Side chains at the interface between a minibinder and ClpS

The surface covered by the binder was a mostly helical face of ClpS, the ATP-dependent Clp protease adapter protein, from Alcaligenaceae. It combined acidic side chains with methionines, a leucine, a histidine and a tyrosine. All structures and effects described here were computed from models of the interface, and none was measured.

Target sequence: MSTNTTIDKEKLKAELTVDMVPPPLYQVIMLNDDFTTMDFVVDVLMHVFRKSADEAERIMLTIHYQGRAVCGIYPKDIAATRIHQVHQLAQQAQHPLKCIMEPVPA

Starting binder, 91 residues: DDDEDRLLRRNFRKFIKVLRYMFRRLRRRFGDDNPEITKFQEKIMDKLEKMDADELKEEFGDKFNSRRLIKEARRLFRFLRRYFRARRRQQ

The predicted pose of the binder on its target:
Amino acid sequence: MSTNTTIDKEKLKAELTVDMVPPPLYQVIMLNDDFTTMDFVVDVLMHVFRKSADEAERIMLTIHYQGRAVCGIYPKDIAATRIHQVHQLAQQAQHPLKCIMEPVPA
Amino acid sequence: DDDEDRLLRRNFRKFIKVLRYMFRRLRRRFGDDNPEITKFQEKIMDKLEKMDADELKEEFGDKFNSRRLIKEARRLFRFLRRYFRARRRQQ
Repeated sequence: MSTNTTIDKEKLKAELTVDMVPPPLYQVIMLNDDFTTMDFVVDVLMHVFRKSADEAERIMLTIHYQGRAVCGIYPKDIAATRIHQVHQLAQQAQHPLKCIMEPVPA
Repeated sequence: DDDEDRLLRRNFRKFIKVLRYMFRRLRRRFGDDNPEITKFQEKIMDKLEKMDADELKEEFGDKFNSRRLIKEARRLFRFLRRYFRARRRQQ
């Protein structure tokens, strides 16, 4: 007695499709302040976010003129690690530099 | 009008900070006492000081375009690095 073979295929296909949803990504965003030096911002962008000198300067200028910039896009746990590294370096250098994370827009 | 003046002064200060950063980086690379860098800095500052009110509003007023200014600042910085690298070879 064969039962629901066609229905089972459709159910299996639906379950496999749902399991293929990619994990969410987060943007790490660096915020401008009036006290952190431009040199320090460039150094952090190069060492924590692995930017070239030229790209680090572009991002630093974006923070300076626009108030904020995306520094990188990561899974949530890696984004949190990068933010923590920035805040540790800033604290050691006595700068109030801050980063936040936001989900990547759809 | 007070909001326009405040915006103009803020944008001008932002631009001056970028220029100071650029010349500090040039001096670190090509010498703190380099008179050619000082001459370029004085030329730029003299040009800015000679801008009249209409020129200042055009450049730093409510039509201020931060994307364009970022692009122009990067072009200037790359140009100055190349220029001073070439002059160091002649010495």

Helix 1 of the binder ran from target H64 and Y65 to target D39, with binder Y21 lying against target M38, D39, V42, E57 and M60. Helix 4 followed target Y65, L61, E57 and D54, and the loop before it also reached target Y65. Each round was compared with the baseline, the best design up to that point. Substitutions always refer to the binder.

Round 1. R24K/L69F/F77Y changed a helix 1 arginine that paired with target D39 and two helix 4 residues that rested on target Y65 and E57, respectively. The predicted effect on binding was unfavorable, and the starting design was kept. The variant could not be placed reliably on the target, so no single substitution could be blamed.

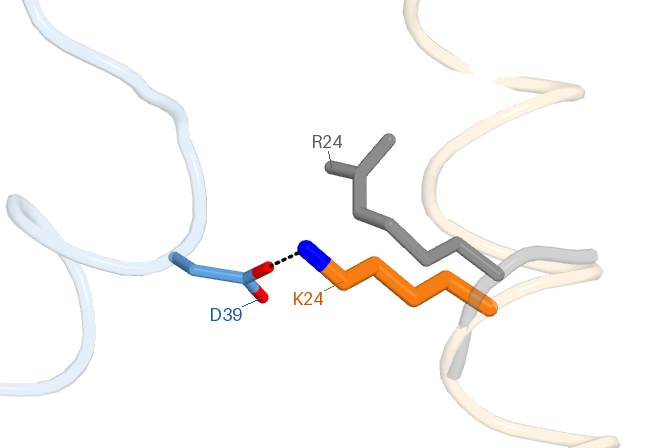
R24K beside target D39, with the old side chain in gray, the new one in orange and the target in blue. Here and below, any dashes link polar atoms that lie close in one sampled model; some don't hold up in repeat predictions, and the text doesn't count them.

Round 2. K14Q replaced a helix 1 lysine that lay against target H64 and Y65 and hydrogen-bonded to H64 through its backbone. Modeling suggested that the binder lost affinity, and the lysine stayed. No dependable binding geometry emerged. Glutamine has the same backbone, so the lysine's reach or charge may have mattered.

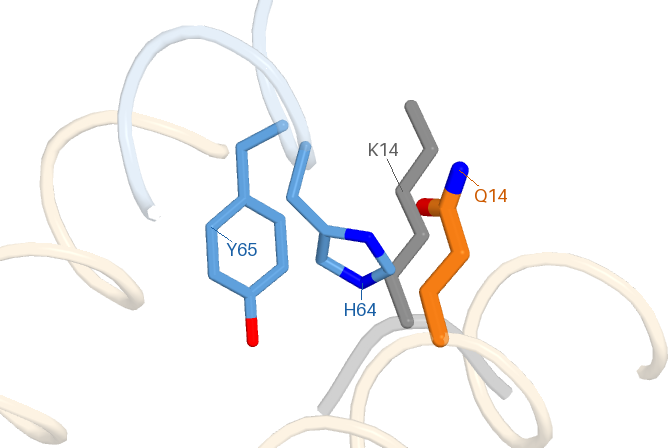
K14Q with target H64 and Y65.

Round 3. L69P altered the helix 4 leucine that touched target Y65. Predicted engagement of the target improved, and the variant became the baseline. Proline still touched Y65, and binder A73 now met target L61, although binder F64 and S66 stopped packing against Y65. Proline restricts the backbone and is often tolerated near the start of a helix, so it may have settled helix 4 into a better position.

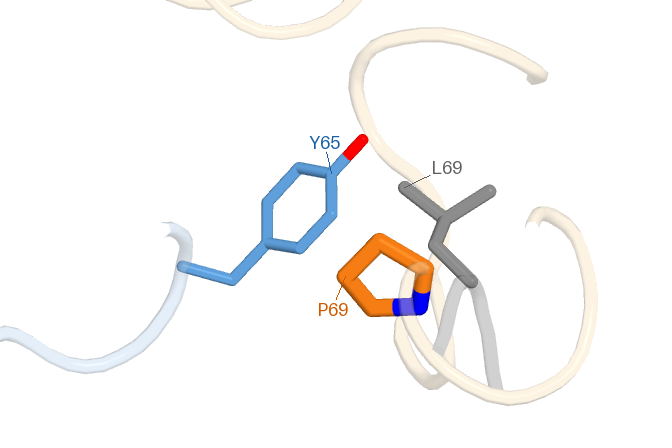
L69P next to target Y65.

Round 4. F64W/I70V/A73D combined a loop position that had no consistent target contact with two helix 4 positions: I70 touched target L61, T62 and Y65, and A73 touched target L61. The modeled interface was plausibly more stable, and all three were carried forward. W64 reached target Y65, V70 kept only target L61, and D73 lay against both while hydrogen-bonding to Y65. Binder R74 lost a contact with L61. The added interactions with the tyrosine offered a likely explanation, but this round could not divide the credit.

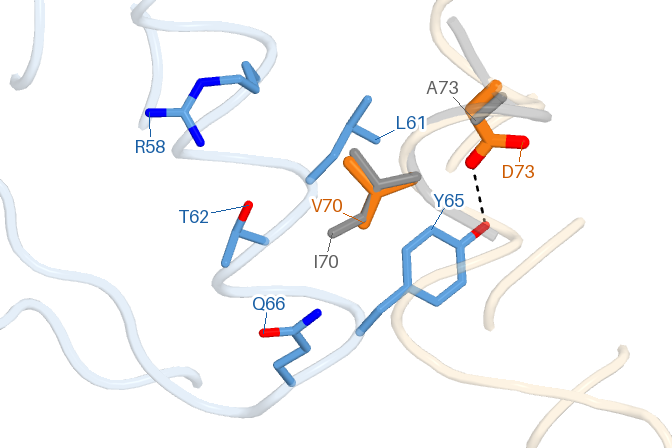
I70V and A73D among target R58, L61, T62, Y65 and Q66.

Round 5. R25Q removed a helix 1 charge that formed salt bridges with target D39 and D43. It made for a much worse binder in the prediction and was discarded. The model gave no trustworthy arrangement of the complex. A shorter, neutral side chain cannot form those ion pairs, suggesting that R25 helped anchor the helix on this acidic patch.

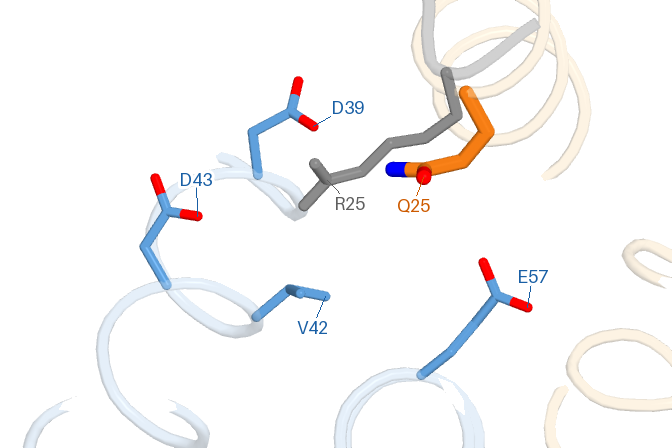
R25Q overlaid on the baseline pose, with target D39, V42, D43 and E57.

Round 6. R25F/P69N/D73Q replaced the same arginine, the proline on target Y65, and the aspartate that touched target L61 and hydrogen-bonded to Y65. Together they loosened predicted binding sharply, and none was kept. F25 found no lasting partner. N69 and Q73 still touched Y65, but position 73 lost its hydrogen bond and L61 contact, while binder S66 gained a hydrogen bond to the Y65 backbone. Losing the R25 salt bridges probably contributed, given round 5.

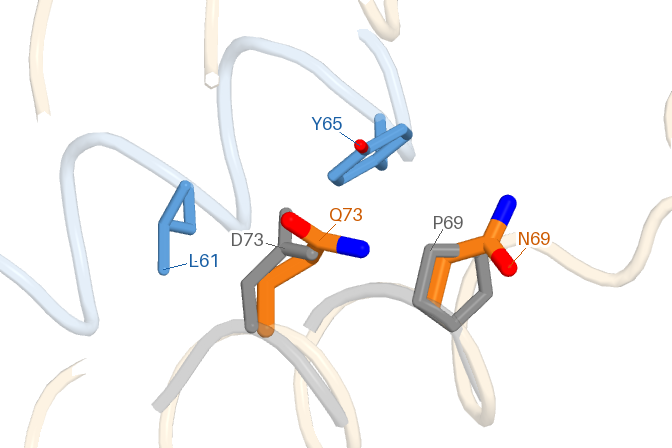
D73Q and P69N with target L61 and Y65.

Round 7. R74M changed a helix 4 arginine that paired with target D54 but also pressed against the like-charged target R58. The computed effect on binding was favorable, and the variant became the baseline. Methionine packed along target D54, E57, R58 and L61. Binder F77 gained contact with L61, and binder R78 formed a salt bridge with D54. A flexible, neutral side chain probably relieved repulsion while covering the leucine and the nonpolar stems of its charged neighbors.

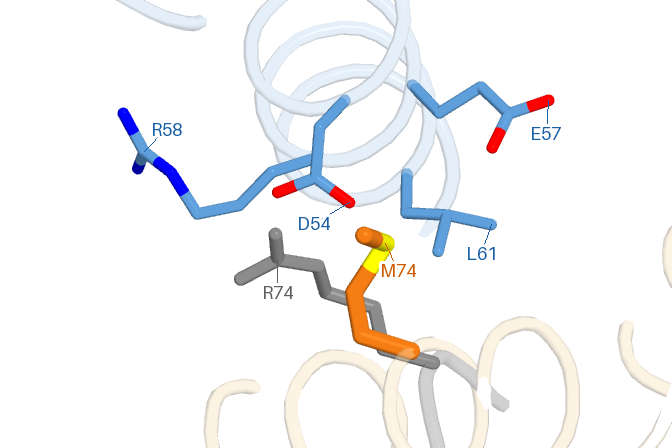
R74M with target D54, E57, R58 and L61.

Round 8. K17D reversed the charge of a helix 1 residue that touched target M38 and H64. Modeling suggested that the binder retained about the same affinity, and the baseline stood. Aspartate touched only H64, so neither the positive charge nor the M38 contact appeared essential here.

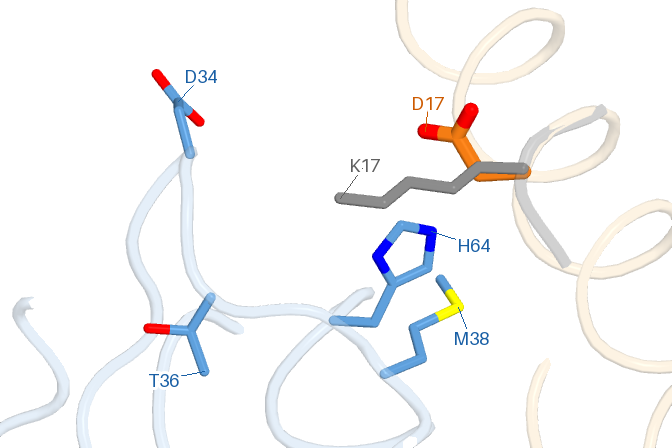
K17D near target D34, T36, M38 and H64.

Round 9. K17H/M74D/R78Y altered that lysine, the methionine spanning target D54, E57, R58 and L61, and the arginine paired with target D54. Predicted engagement fell far below the baseline, and the set was dropped. The binder's placement became uncertain. Putting a carboxylate near target D54 and E57 while removing a neighboring positive charge may have caused repulsion, though the individual effects were not separated.

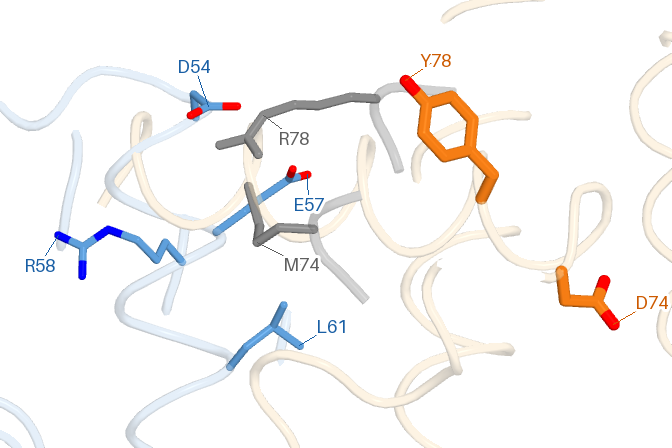
M74D and R78Y overlaid on the baseline pose, with target D54, E57, R58 and L61.

Round 10. R24K, now on its own, changed the helix 1 arginine paired with target D39. The modeled interface was about as stable as before, and the arginine stayed. Lysine kept the salt bridge and also packed against D39, while binder R25 picked up a salt bridge with target D43. The two basic residues seemed interchangeable, which cast suspicion on the other substitutions of round 1, although the baseline had since changed.

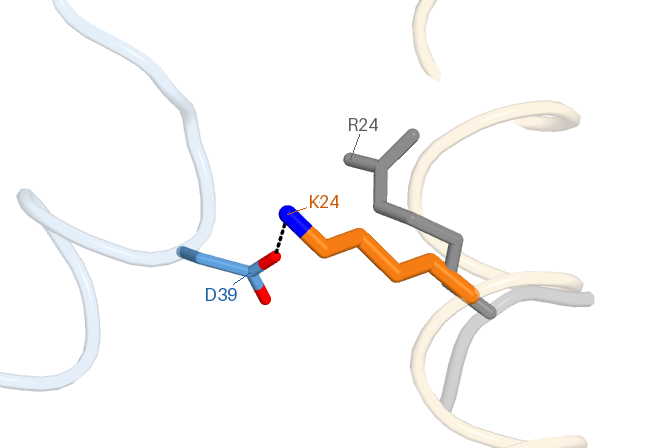
R24K beside target D39.

Round 11. W64V shrank the loop residue that leaned on target Y65. It made for an essentially unchanged binder in the prediction and was not adopted. Valine had no persistent target contact, and binder R78 came close to the like-charged target R58. The tryptophan's contact thus seemed dispensable, and an unlikely main source of the gain in round 4.

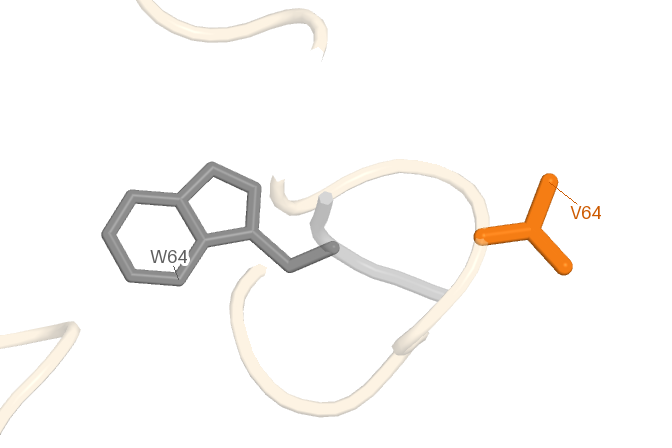
W64V, with the earlier binder overlaid on the new pose and no target residue near enough to draw.

Round 12. Y21F/R24Q/D73S changed three polar interactions: the hydrogen bond from the extensively packed Y21 to target E57, the salt bridge to target D39, and the hydrogen bond to target Y65. Predicted binding was roughly preserved, and the baseline was unchanged. F21 kept target M38, D39 and M60 but lost V42 and E57. Q24 only grazed D39, whereas S73 still touched and hydrogen-bonded to Y65. Binder V18 gained contact with target H64, binder K14 lost a hydrogen bond to the H64 backbone, and binder F77 left target L61. The retained ring and the small polar residue at 73 may have sufficed, although offsetting effects could not be excluded.

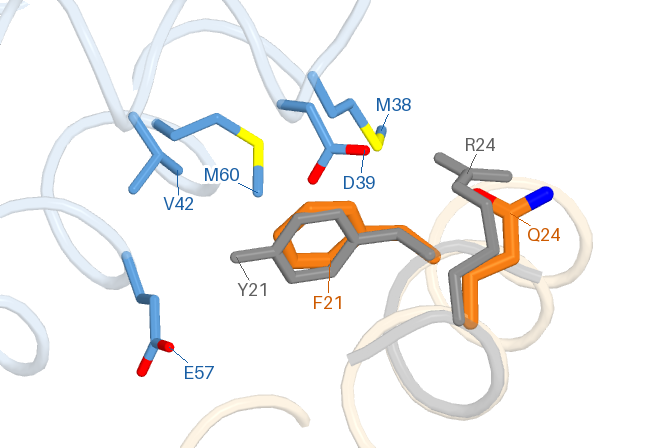
Y21F and R24Q with target M38, D39, V42, E57 and M60.

Round 13. D73K replaced the helix 4 aspartate that touched and hydrogen-bonded to target Y65. The predicted effect on binding was strongly unfavorable, and the aspartate was retained. Lysine merely brushed target L61 and Y65. It is long and cannot accept a hydrogen bond from the tyrosine hydroxyl as aspartate or serine can, which probably made it a poor fit.

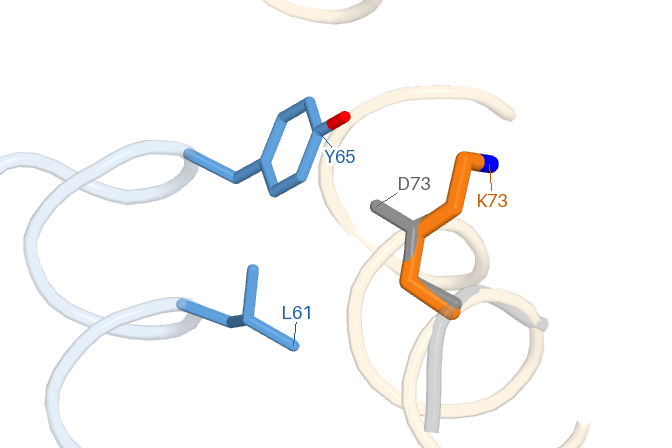
D73K with target L61 and Y65.

Round 14. D73E lengthened the same partner of target Y65 by one methylene group. Modeling suggested that the binder lost affinity, and the substitution was rejected. Glutamate kept both the packing and the hydrogen bond, so the contacts did not explain the loss. A preference for short side chains would fit serine's tolerance in round 12 and the setbacks involving glutamine and lysine.

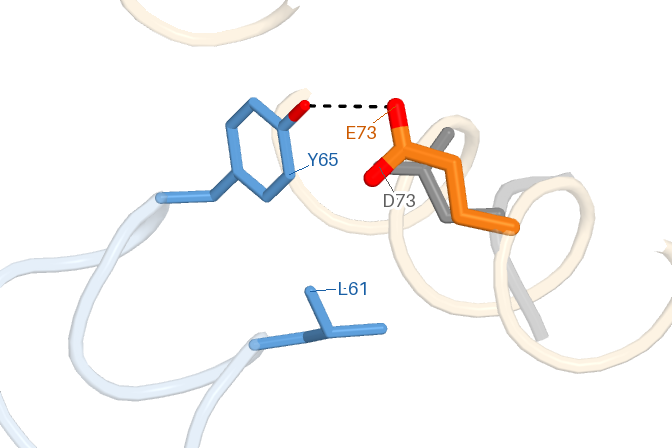
D73E with target L61 and Y65.

Round 15. V18T introduced a hydroxyl where a helix 1 valine sat against target L61 and Y65. Predicted engagement was reduced, and valine stayed. Threonine kept L61 but exchanged packing on Y65 for a hydrogen bond, and binder K17 lost contact with target M38. The two residues are similar in shape, so the new bond probably failed to repay the cost of placing a polar group in a nonpolar contact.

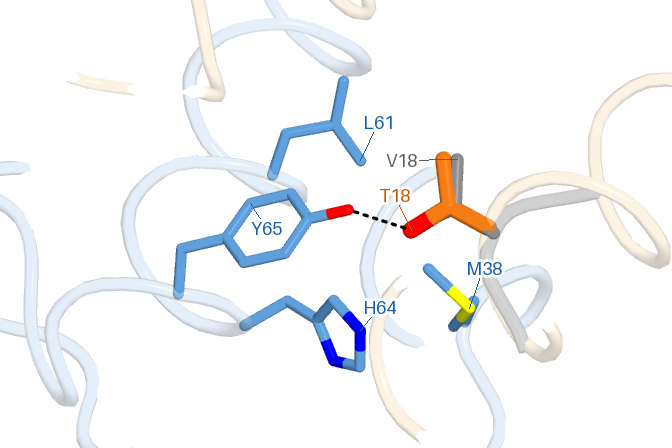
V18T among target M38, L61, H64 and Y65.

Round 16. K17H, alone this time, replaced the lysine lying on target M38 and H64. The modeled interface was plausibly less stable, and the baseline was kept. Histidine touched only H64, but so had the tolerated aspartate in round 8, so losing M38 could not by itself account for the result. The rigid ring may have fitted less well.

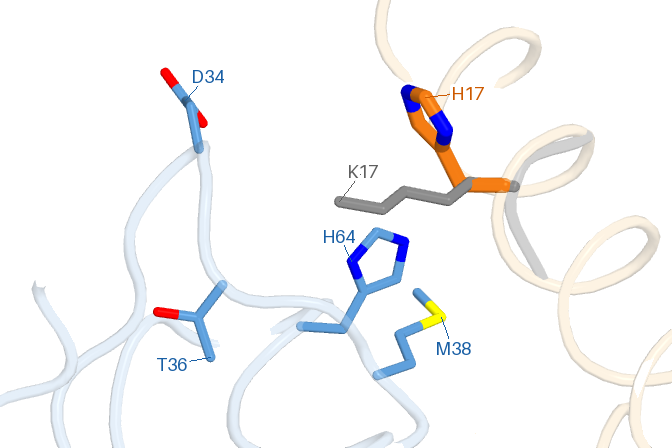
K17H near target D34, T36, M38 and H64.

Round 17. K17Y/R24Y/V70S changed that lysine again, along with the arginine paired with target D39 and the helix 4 valine on target L61. The prediction was for a much worse binder, and all three were discarded. No convincing complex was obtained. Another ring at 17, a lost salt bridge and a polar group beside the leucine were all possible causes.

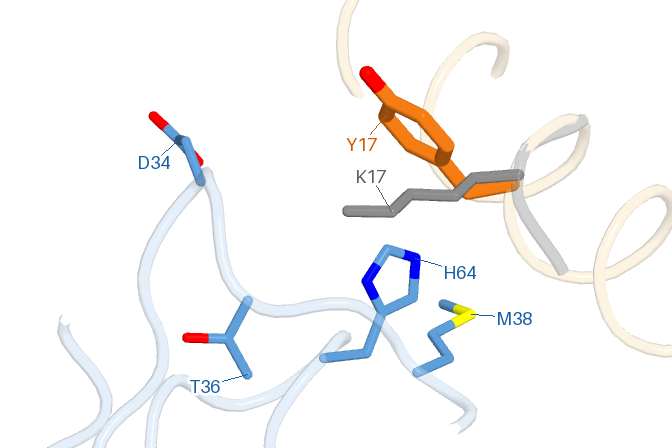
K17Y overlaid on the baseline pose, with target D34, T36, M38 and H64.

Round 18. V70I restored the original helix 4 residue in place of a valine that touched only target L61. It preserved predicted binding, and the valine was kept. Isoleucine reached target L61, T62 and Y65, and binder D73 regained contact with L61, yet the extra packing brought no clear benefit. With both valine here and tryptophan at 64 appearing replaceable, A73D was the likeliest source of the gain in round 4, though it was never tested alone.

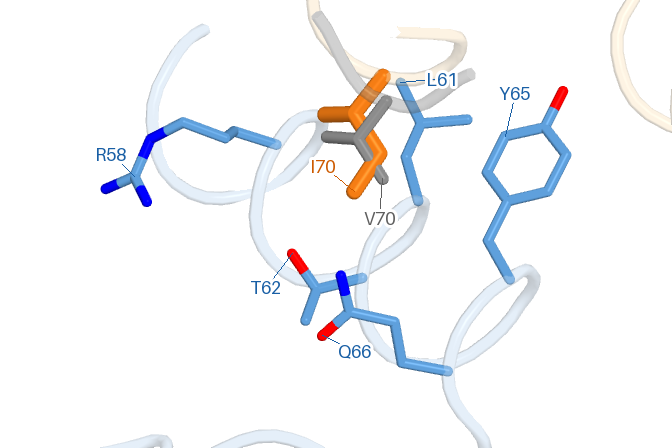
V70I among target R58, L61, T62, Y65 and Q66.

The best design overall was the one from round 7, carrying F64W/L69P/I70V/A73D/R74M. Its interface was modeled with confidence, and its predicted binding was far better than that of the starting design.

Final binder: DDDEDRLLRRNFRKFIKVLRYMFRRLRRRFGDDNPEITKFQEKIMDKLEKMDADELKEEFGDKWNSRRPVKEDMRLFRFLRRYFRARRRQQ

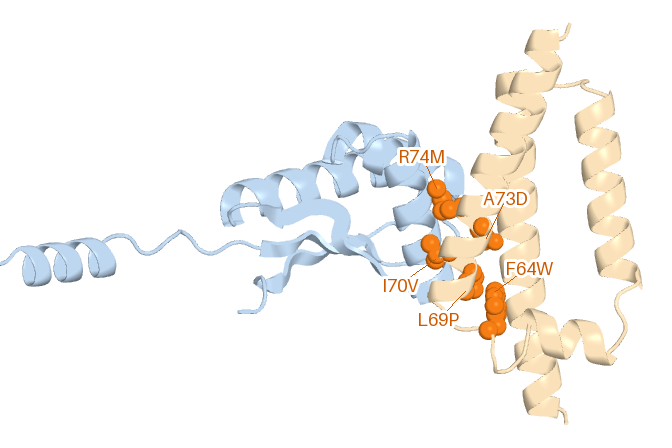
The final complex, with the target in pale blue, the binder in pale orange and the side chains that differ from the start as orange spheres.

For this target, the predictions favored nonpolar cover over L61 and Y65, flanked by basic residues facing the acidic sites. On binder helix 1, that meant lysine at 14 against target H64 and Y65, nonpolar valine at 18, and arginine at 25 toward target D39. An aromatic ring at 21 covered target M38 and M60, although a nonaromatic replacement was never tried. Binder positions 24 and 64 were more forgiving, and 17 accepted lysine or aspartate.

On binder helix 4, the predictions favored proline at 69, valine or isoleucine at 70, a short hydrogen-bonding residue at 73 for target Y65, and neutral methionine at 74 between target D54 and R58. Binder F77 added packing, and R28, R78 and R81 paired with target D39, D54 and E57, respectively, though none of these four was tested alone. The changes to avoid, by these predictions, were removing the charge at 25, glutamine at 14, threonine at 18, a long side chain at 73, and probably a ring at 17 or either charge at 74.